The target is the flagellar FliJ protein from Denitrovibrio.

Target sequence: MKATTLYKYGKKVELAEEMYHQKVALLERQKKILNRLKTTQIIKTGWFQKKRQLELTERLQCKVDRNEIIVKKLLKLKDKYIEDFKYQREACGLIDHTFIDKFYEDKA

Starting nanobody, numbered sequentially along the chain: QVQLQESGGGLVQAGGSLRLSCAASGNIFDFIAMGWYRQAPGKEREFVAAISYVGRTGYADSVKGRFTISRDNAKNTVYLQMNSLKPEDTAVYYCASPFLGYWGQGTQVTVSS

The predicted pose of the binder on its target:
Amino acid sequence: MKATTLYKYGKKVELAEEMYHQKVALLERQKKILNRLKTTQIIKTGWFQKKRQLELTERLQCKVDRNEIIVKKLLKLKDKYIEDFKYQREACGLIDHTFIDKFYEDKA
Amino acid sequence: QVQLQESGGGLVQAGGSLRLSCAASGNIFDFIAMGWYRQAPGKEREFVAAISYVGRTGYADSVKGRFTISRDNAKNTVYLQMNSLKPEDTAVYYCASPFLGYWGQGTQVTVSS
Repeated sequence: MKATTLYKYGKKVELAEEMYHQKVALLERQKKILNRLKTTQIIKTGWFQKKRQLELTERLQCKVDRNEIIVKKLLKLKDKYIEDFKYQREACGLIDHTFIDKFYEDKA
Repeated sequence: QVQLQESGGGLVQAGGSLRLSCAASGNIFDFIAMGWYRQAPGKEREFVAAISYVGRTGYADSVKGRFTISRDNAKNTVYLQMNSLKPEDTAVYYCASPFLGYWGQGTQVTVSS
């Protein structure tokens, strides 16, 4: 049935949207913590404390780098699902995609 | 079949407030974004506000800071709280499921000076 098919494609868009924004939020929190770690290194006193903070900073940097890649992949998946949904909408006579473009176009 | 029924429209003085409601029948409310549109006499229908299933919202620039969209998924209902109303807000307000192309019949909002 037409409505059931569009509903399934719309659900995929909503799920990809949620996954993308959840990962973006995580990445932003990690970047904030990473920045604090880098700026506080200047005022630390002990060599063992400096070594430990450098190790934590390096591990967080690796997580940030990995999550930047994942965020890019999720954005591409979301854009693909949006294109698939637009195709199915057009097959059902819905040719105005202005709402999708305004609301789901992710540019923060 | 899906039906969208708006309510809460009426006449209000400038500066006043109204709360519109949109009740959705059927089982398509879940995982689907909902929105509000309006059409003033002699003008094209324009976007007002939308809310995703998970609560992300978007607004037209002309209503930001004055209107708030919300949803109650347990009641299959979307709300539009309209504050600091201006005569320019006078229009028929439509609830919509733009993903699926469903539209309500509209509710009149009239803001007098």

All structures and effects described here were computed, and none was confirmed by experiment.

## Variant 1

With G58K and L100F, predicted binding came out about equal to that of the starting design, which remained the reference. In CDR2, K58 hydrogen-bonded to the backbone of target K102 and lay against F103, which glycine had only grazed. In CDR3, F100 kept leucine's contacts with target L6 and Y7 and added F85. Binder F99 lost target G10, and the added contacts brought no net gain.

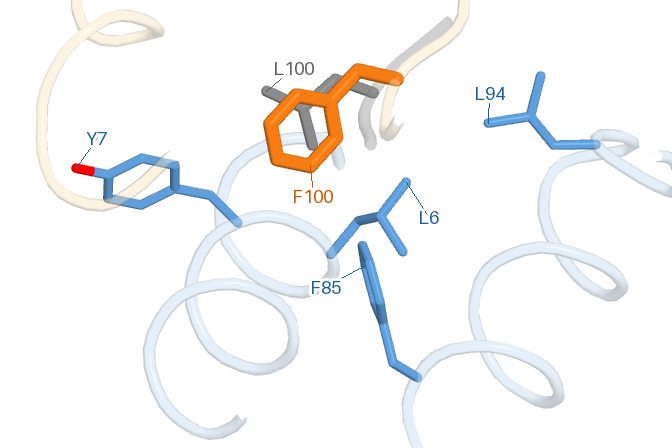
L100F beside target L6, Y7, F85 and L94, with the old side chain gray, the new one orange and target residues blue. In every panel, a dashed line is a polar contact in that particular model; the text follows the consensus of the predictions, so the two can differ.

## Variant 2

Modelled binding under F31L and F99A was improved, and this became the reference. In CDR1, L31 gave up phenylalanine's contact with target K11. In CDR3, A99 lost target G10, I100 and Y104 but kept F85, F99 and the backbone hydrogen bond to R89. Binder A33 and R56 gained target F103, although R56 left H21 and P98 lost its bond to R89. Shedding bulk may have let the loops settle better, but neither substitution was tested alone.

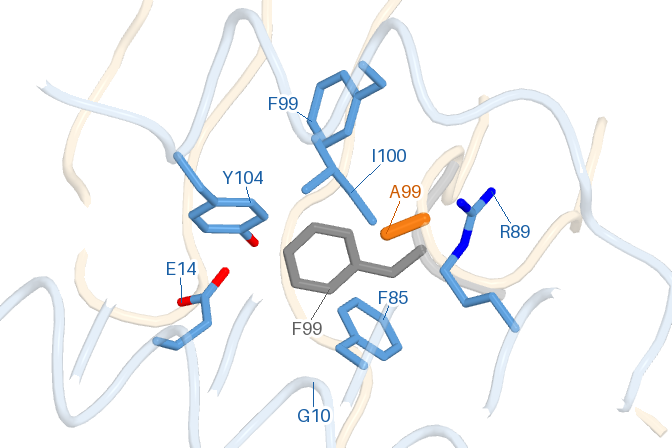
F99A with target G10, E14, F85, R89, F99, I100 and Y104.

## Variant 3

For D30W and A99Q, the computation gave weaker binding than the reference. CDR1's D30 had rested on target Y7, whereas tryptophan found no stable partner. Q99 kept alanine's contacts and added a hydrogen bond to target Y104, but neighbouring L100 lost target F85. The new bond apparently did not repay the lost aromatic contacts.

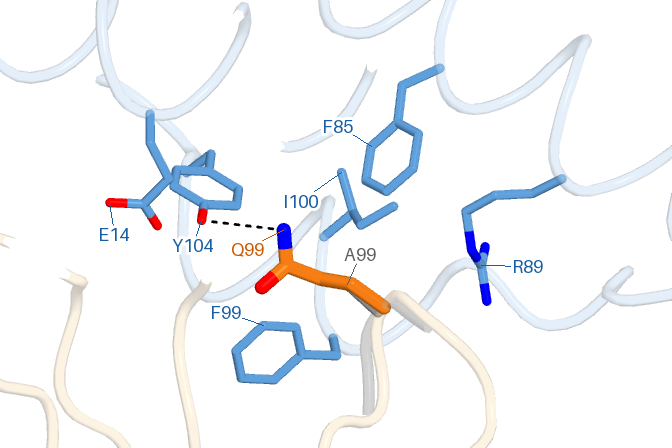
A99Q among target E14, F85, R89, F99, I100 and Y104.

## Variant 4

Once I32L, P98I and G101D were introduced, the predicted interaction weakened. CDR1's I32 had touched target G10, K11, E14 and F85, while leucine reached only Y7 and G10. I98 preserved proline's contact with target F99, and D101 met target L94, a poor partner for a carboxylate. Binder R56, A99 and L100 also lost aromatic contacts, suggesting a generally looser fit.

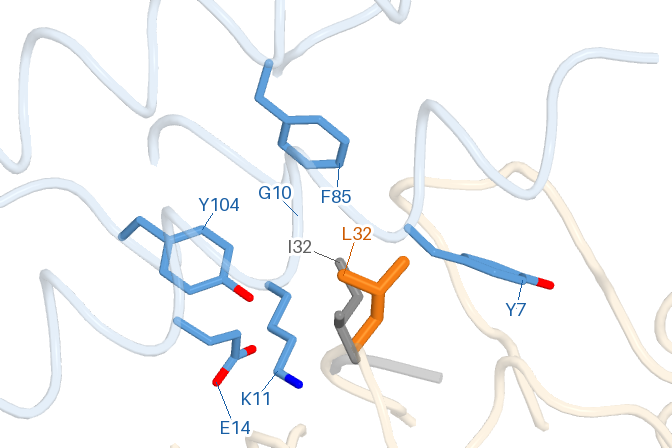
I32L near target Y7, G10, K11, E14, F85 and Y104.

## Variant 5

All told, the A33T and R56S variant was predicted to bind far more weakly, and it could not be placed reliably. CDR1's A33 had sat against target F99 and F103 with its backbone bonded to E14, perhaps leaving little room for a branched side chain. In CDR2, serine could not reproduce R56's salt bridge to target E17 and was probably too short to bond to the F103 backbone.

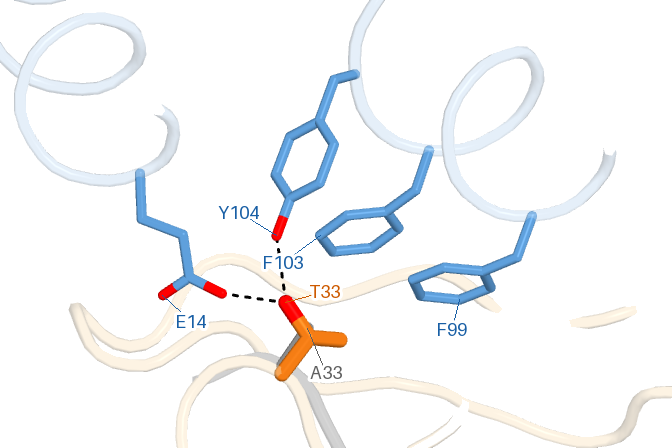
A33T with target E14, F99, F103 and Y104.

## Variant 6

Introduced together, D30T, I51P, S52A and Y102L were a major setback for predicted binding, leaving the pose uncertain. D30 had contacted target Y7 and S52 target F103, while binder I51 and Y102 were marginal to the interface. Proline may have distorted the strand entering CDR2, though the cause cannot be isolated.

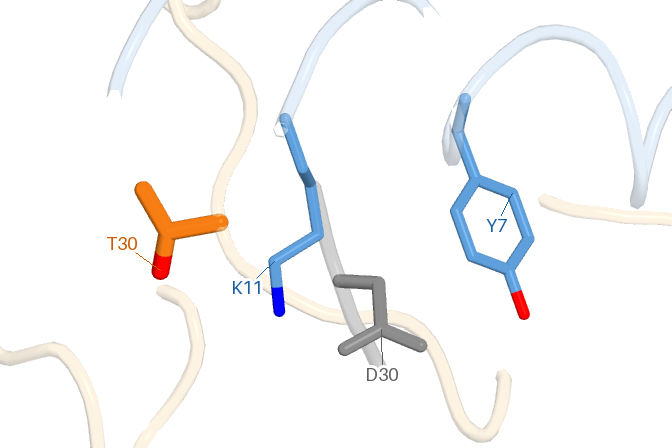
D30T near target Y7 and K11, with the variant laid onto the earlier design's pose.

## Variant 7

With A33T, R56N, P98N and A99F, computed binding came out far weaker, with no dependable placement. Arginine's charge was again gone, and the three other substitutions all altered residues lying against target F99. Phenylalanine at binder position 99 had been accommodated in the starting design, so its return alone seems an unlikely explanation.

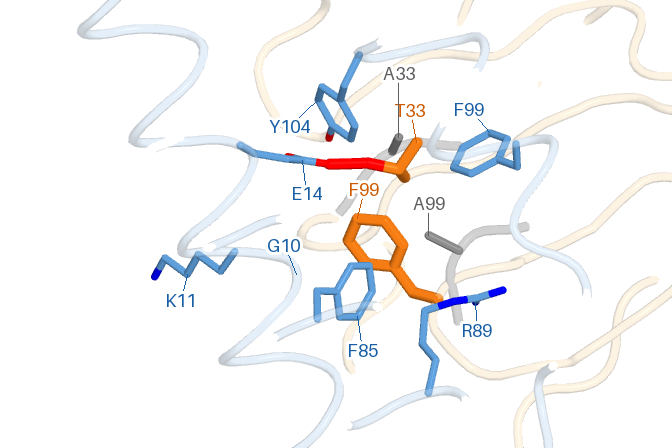
A99F and A33T among target G10, K11, E14, F85, R89, F99 and Y104.

## Variant 8

Predicted binding under A33R, A99D and G101H was severely impaired, and no trustworthy pose emerged. Both alanines had faced target aromatics: F99 and F103 for A33, F85 and F99 for A99. Burying charges there would plausibly be costly, even with target E14 and R89 nearby. Histidine replaced a glycine that only brushed target L94.

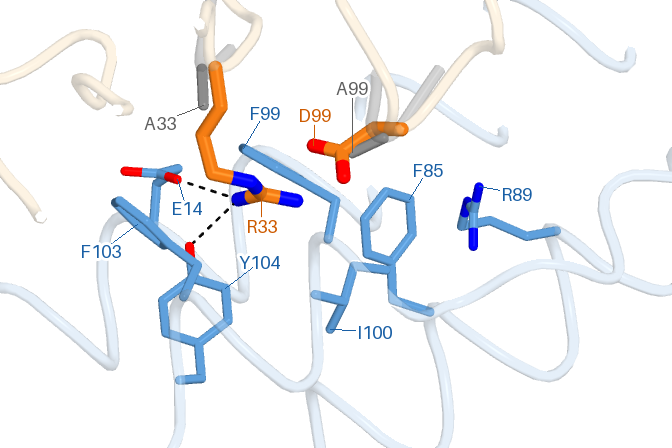
A33R and A99D with target E14, F85, R89, F99, I100, F103 and Y104.

## Variant 9

For I51R, G58D, L100E and G101F, the computed result was much weaker binding. Unlike leucine, E100 made no contact with target L6, Y7 or F85, as one might expect of a charge facing a hydrophobic patch. D58 met target F103, while R51 and F101 stayed peripheral. Binder P98 took over the F85 and R89 contacts from A99, suggesting that CDR3 had shifted.

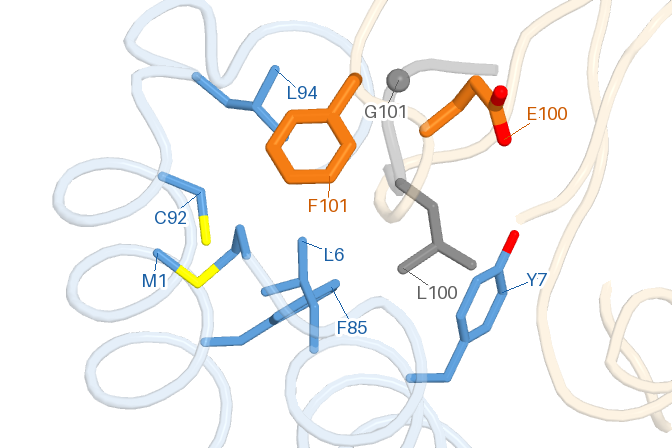
L100E and G101F near target M1, L6, Y7, F85, C92 and L94.

## Variant 10

Once R56Q, A99L and G101V were introduced, the modelled interaction weakened sharply and the binder's position became unclear. Glutamine lacked the charge that had paired with target E17. The two CDR3 substitutions added bulk where the reference faced target F85, F99 and L94, so crowding may have contributed.

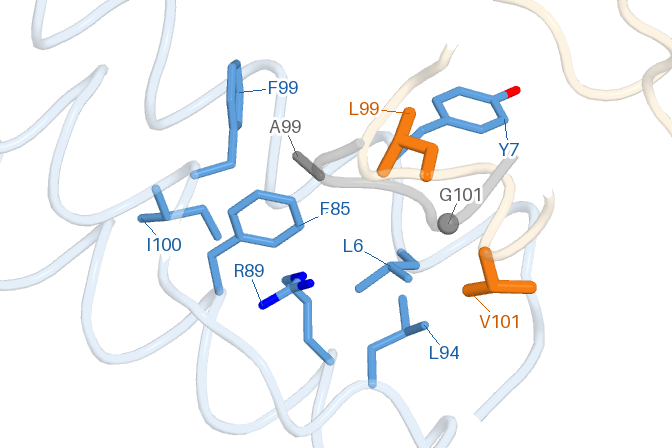
A99L and G101V near target L6, Y7, F85, R89, L94, F99 and I100, with the variant laid onto the earlier design's pose.

## Variant 11

Overall, the D30E, G58L and P98H variant was expected to bind more weakly. E30 kept only a glancing contact with target Y7, and H98 still met target F99. L58 gained target K102 and F103, but binder R56 no longer lay against F103. These mixed changes did not single out a cause.

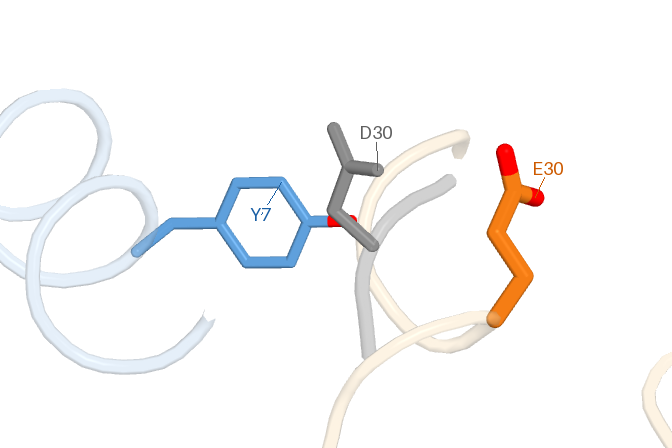
D30E beside target Y7, with the old binder laid onto the new pose.

## Variant 12

In combination, S52D, R56G and P98L were a large setback for predicted binding and gave no credible pose. Leucine replaced the proline against target F99. CDR2 lost its salt bridge partner for target E17 and gained an acid where S52 had touched F103. With target E14 and E17 close by, repulsion was a plausible factor.

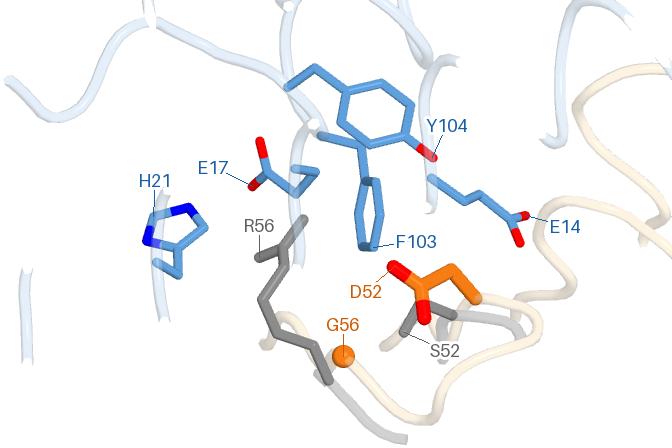
R56G and S52D with target E14, E17, H21, F103 and Y104.

## Variant 13

With I32V and P98G, modelled binding came out far weaker. The shorter V32 kept target G10 but lost K11, E14 and F85. G98 traded proline's contact with target F99 for a backbone hydrogen bond to R89, and probably made CDR3 more flexible. Binder F47 and R56 also came away from target F99 and F103, respectively.

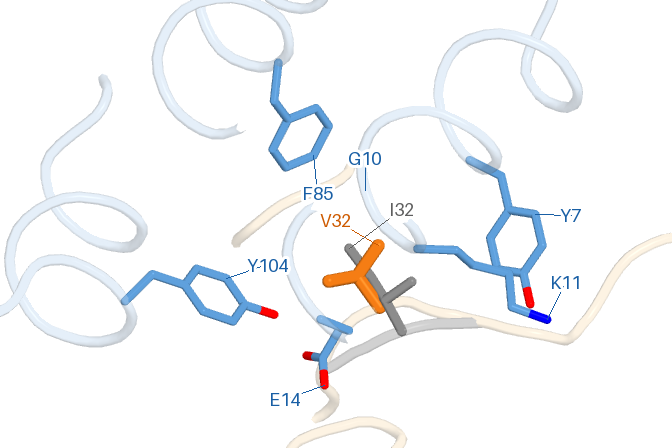
I32V near target Y7, G10, K11, E14, F85 and Y104.

## Variant 14

Computed binding under A33S, A99F and G101S was greatly impaired, with no reliable pose even though R56 was retained. A hydroxyl now stood where A33 had faced target F99 and F103, and both CDR3 positions had grown. Every replacement of A33 had accompanied this result, hinting at a tight nonpolar site, though none was made alone.

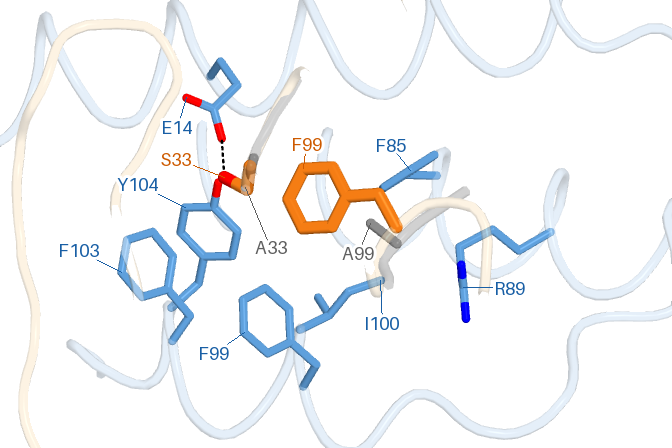
A99F and A33S among target E14, F85, R89, F99, I100, F103 and Y104.

## Variant 15

For Y53S, V54A and L100F, the prediction was tighter binding, and this variant replaced variant 2 as the reference. In CDR2, S53 kept tyrosine's backbone hydrogen bond to target E14 and added another through its hydroxyl. A54 settled against target E18, which valine had only skimmed. Binder R56 regained target H21, while I28 and Y102 engaged target Y7. Since F100 met the same residues as leucine, the smaller CDR2 side chains seemed the likelier source of the gain.

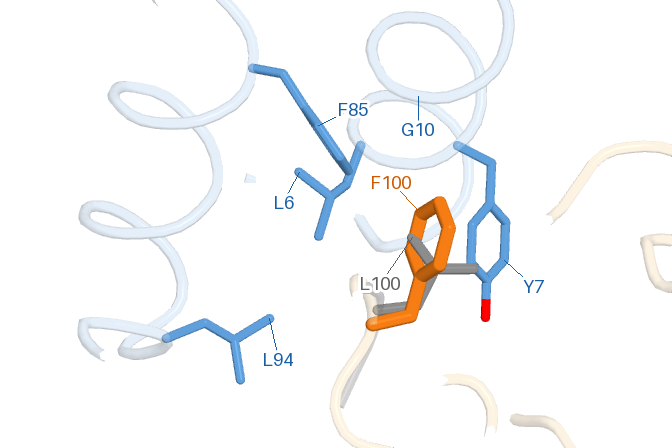
L100F with target L6, Y7, G10, F85 and L94.

## Variant 16

Once D30S, I32Q, G58L and F100L were introduced, the predicted interaction strengthened, and all four were kept. In the reference, I32 had only brushed target Y7; glutamine hydrogen-bonded to that residue's backbone and lay against G10. S30 lightly touched target K11 where aspartate had lacked a partner, and binder N27 gained target Y7. L58 covered target K102 and F103, and L100 retained phenylalanine's contacts. Q32 is an attractive explanation, since G58L had also appeared in a weaker variant, but it was not isolated.

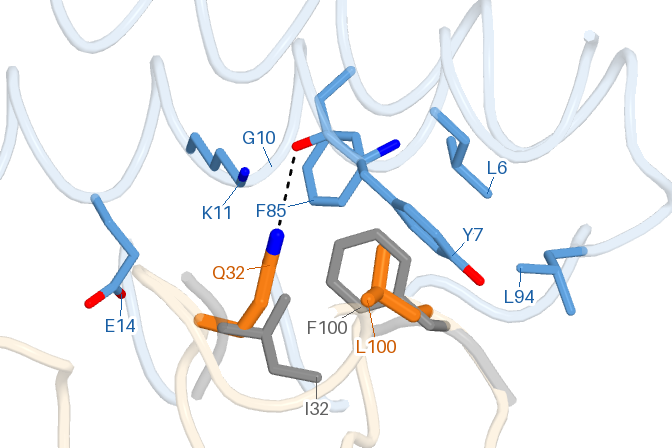
F100L and I32Q near target L6, Y7, G10, K11, E14, F85 and L94.

## What the predictions favor

Variant 16 was the best design overall, with a confidently modelled interface and far stronger predicted binding than the start. It carried D30S, F31L, I32Q, Y53S, V54A, G58L and F99A.

Final sequence: QVQLQESGGGLVQAGGSLRLSCAASGNIFSLQAMGWYRQAPGKEREFVAAISSAGRTLYADSVKGRFTISRDNAKNTVYLQMNSLKPEDTAVYYCASPALGYWGQGTQVTVSS

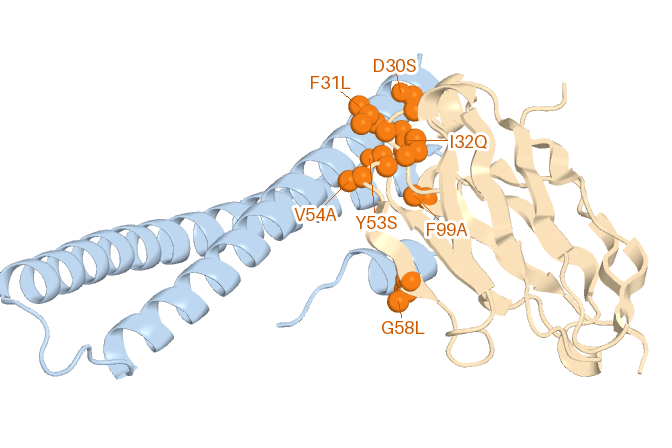
The final complex, with the target pale blue, the binder pale orange and side chains that differ from the start as orange spheres.

The predictions favored compact nonpolar side chains against the target's F85, F99 and F103, supplied by binder A33, A50, P98 and A99, with the backbone of A99 bonded to target R89. The patch formed by target L6, Y7 and F85 accepted leucine or phenylalanine at binder position 100. Along the target's acidic helix face, the favored arrangement was S53 bonded to E14, a small A54 against E18, and R56 paired with E17. Binder Q32 provided a hydrogen bond to the backbone of target Y7.

The predictions argued against replacing binder A33, R56 or P98, enlarging A99 or G101, and putting charges at positions 33, 99 or 100. Because substitutions always came in groups, these preferences remain inferences.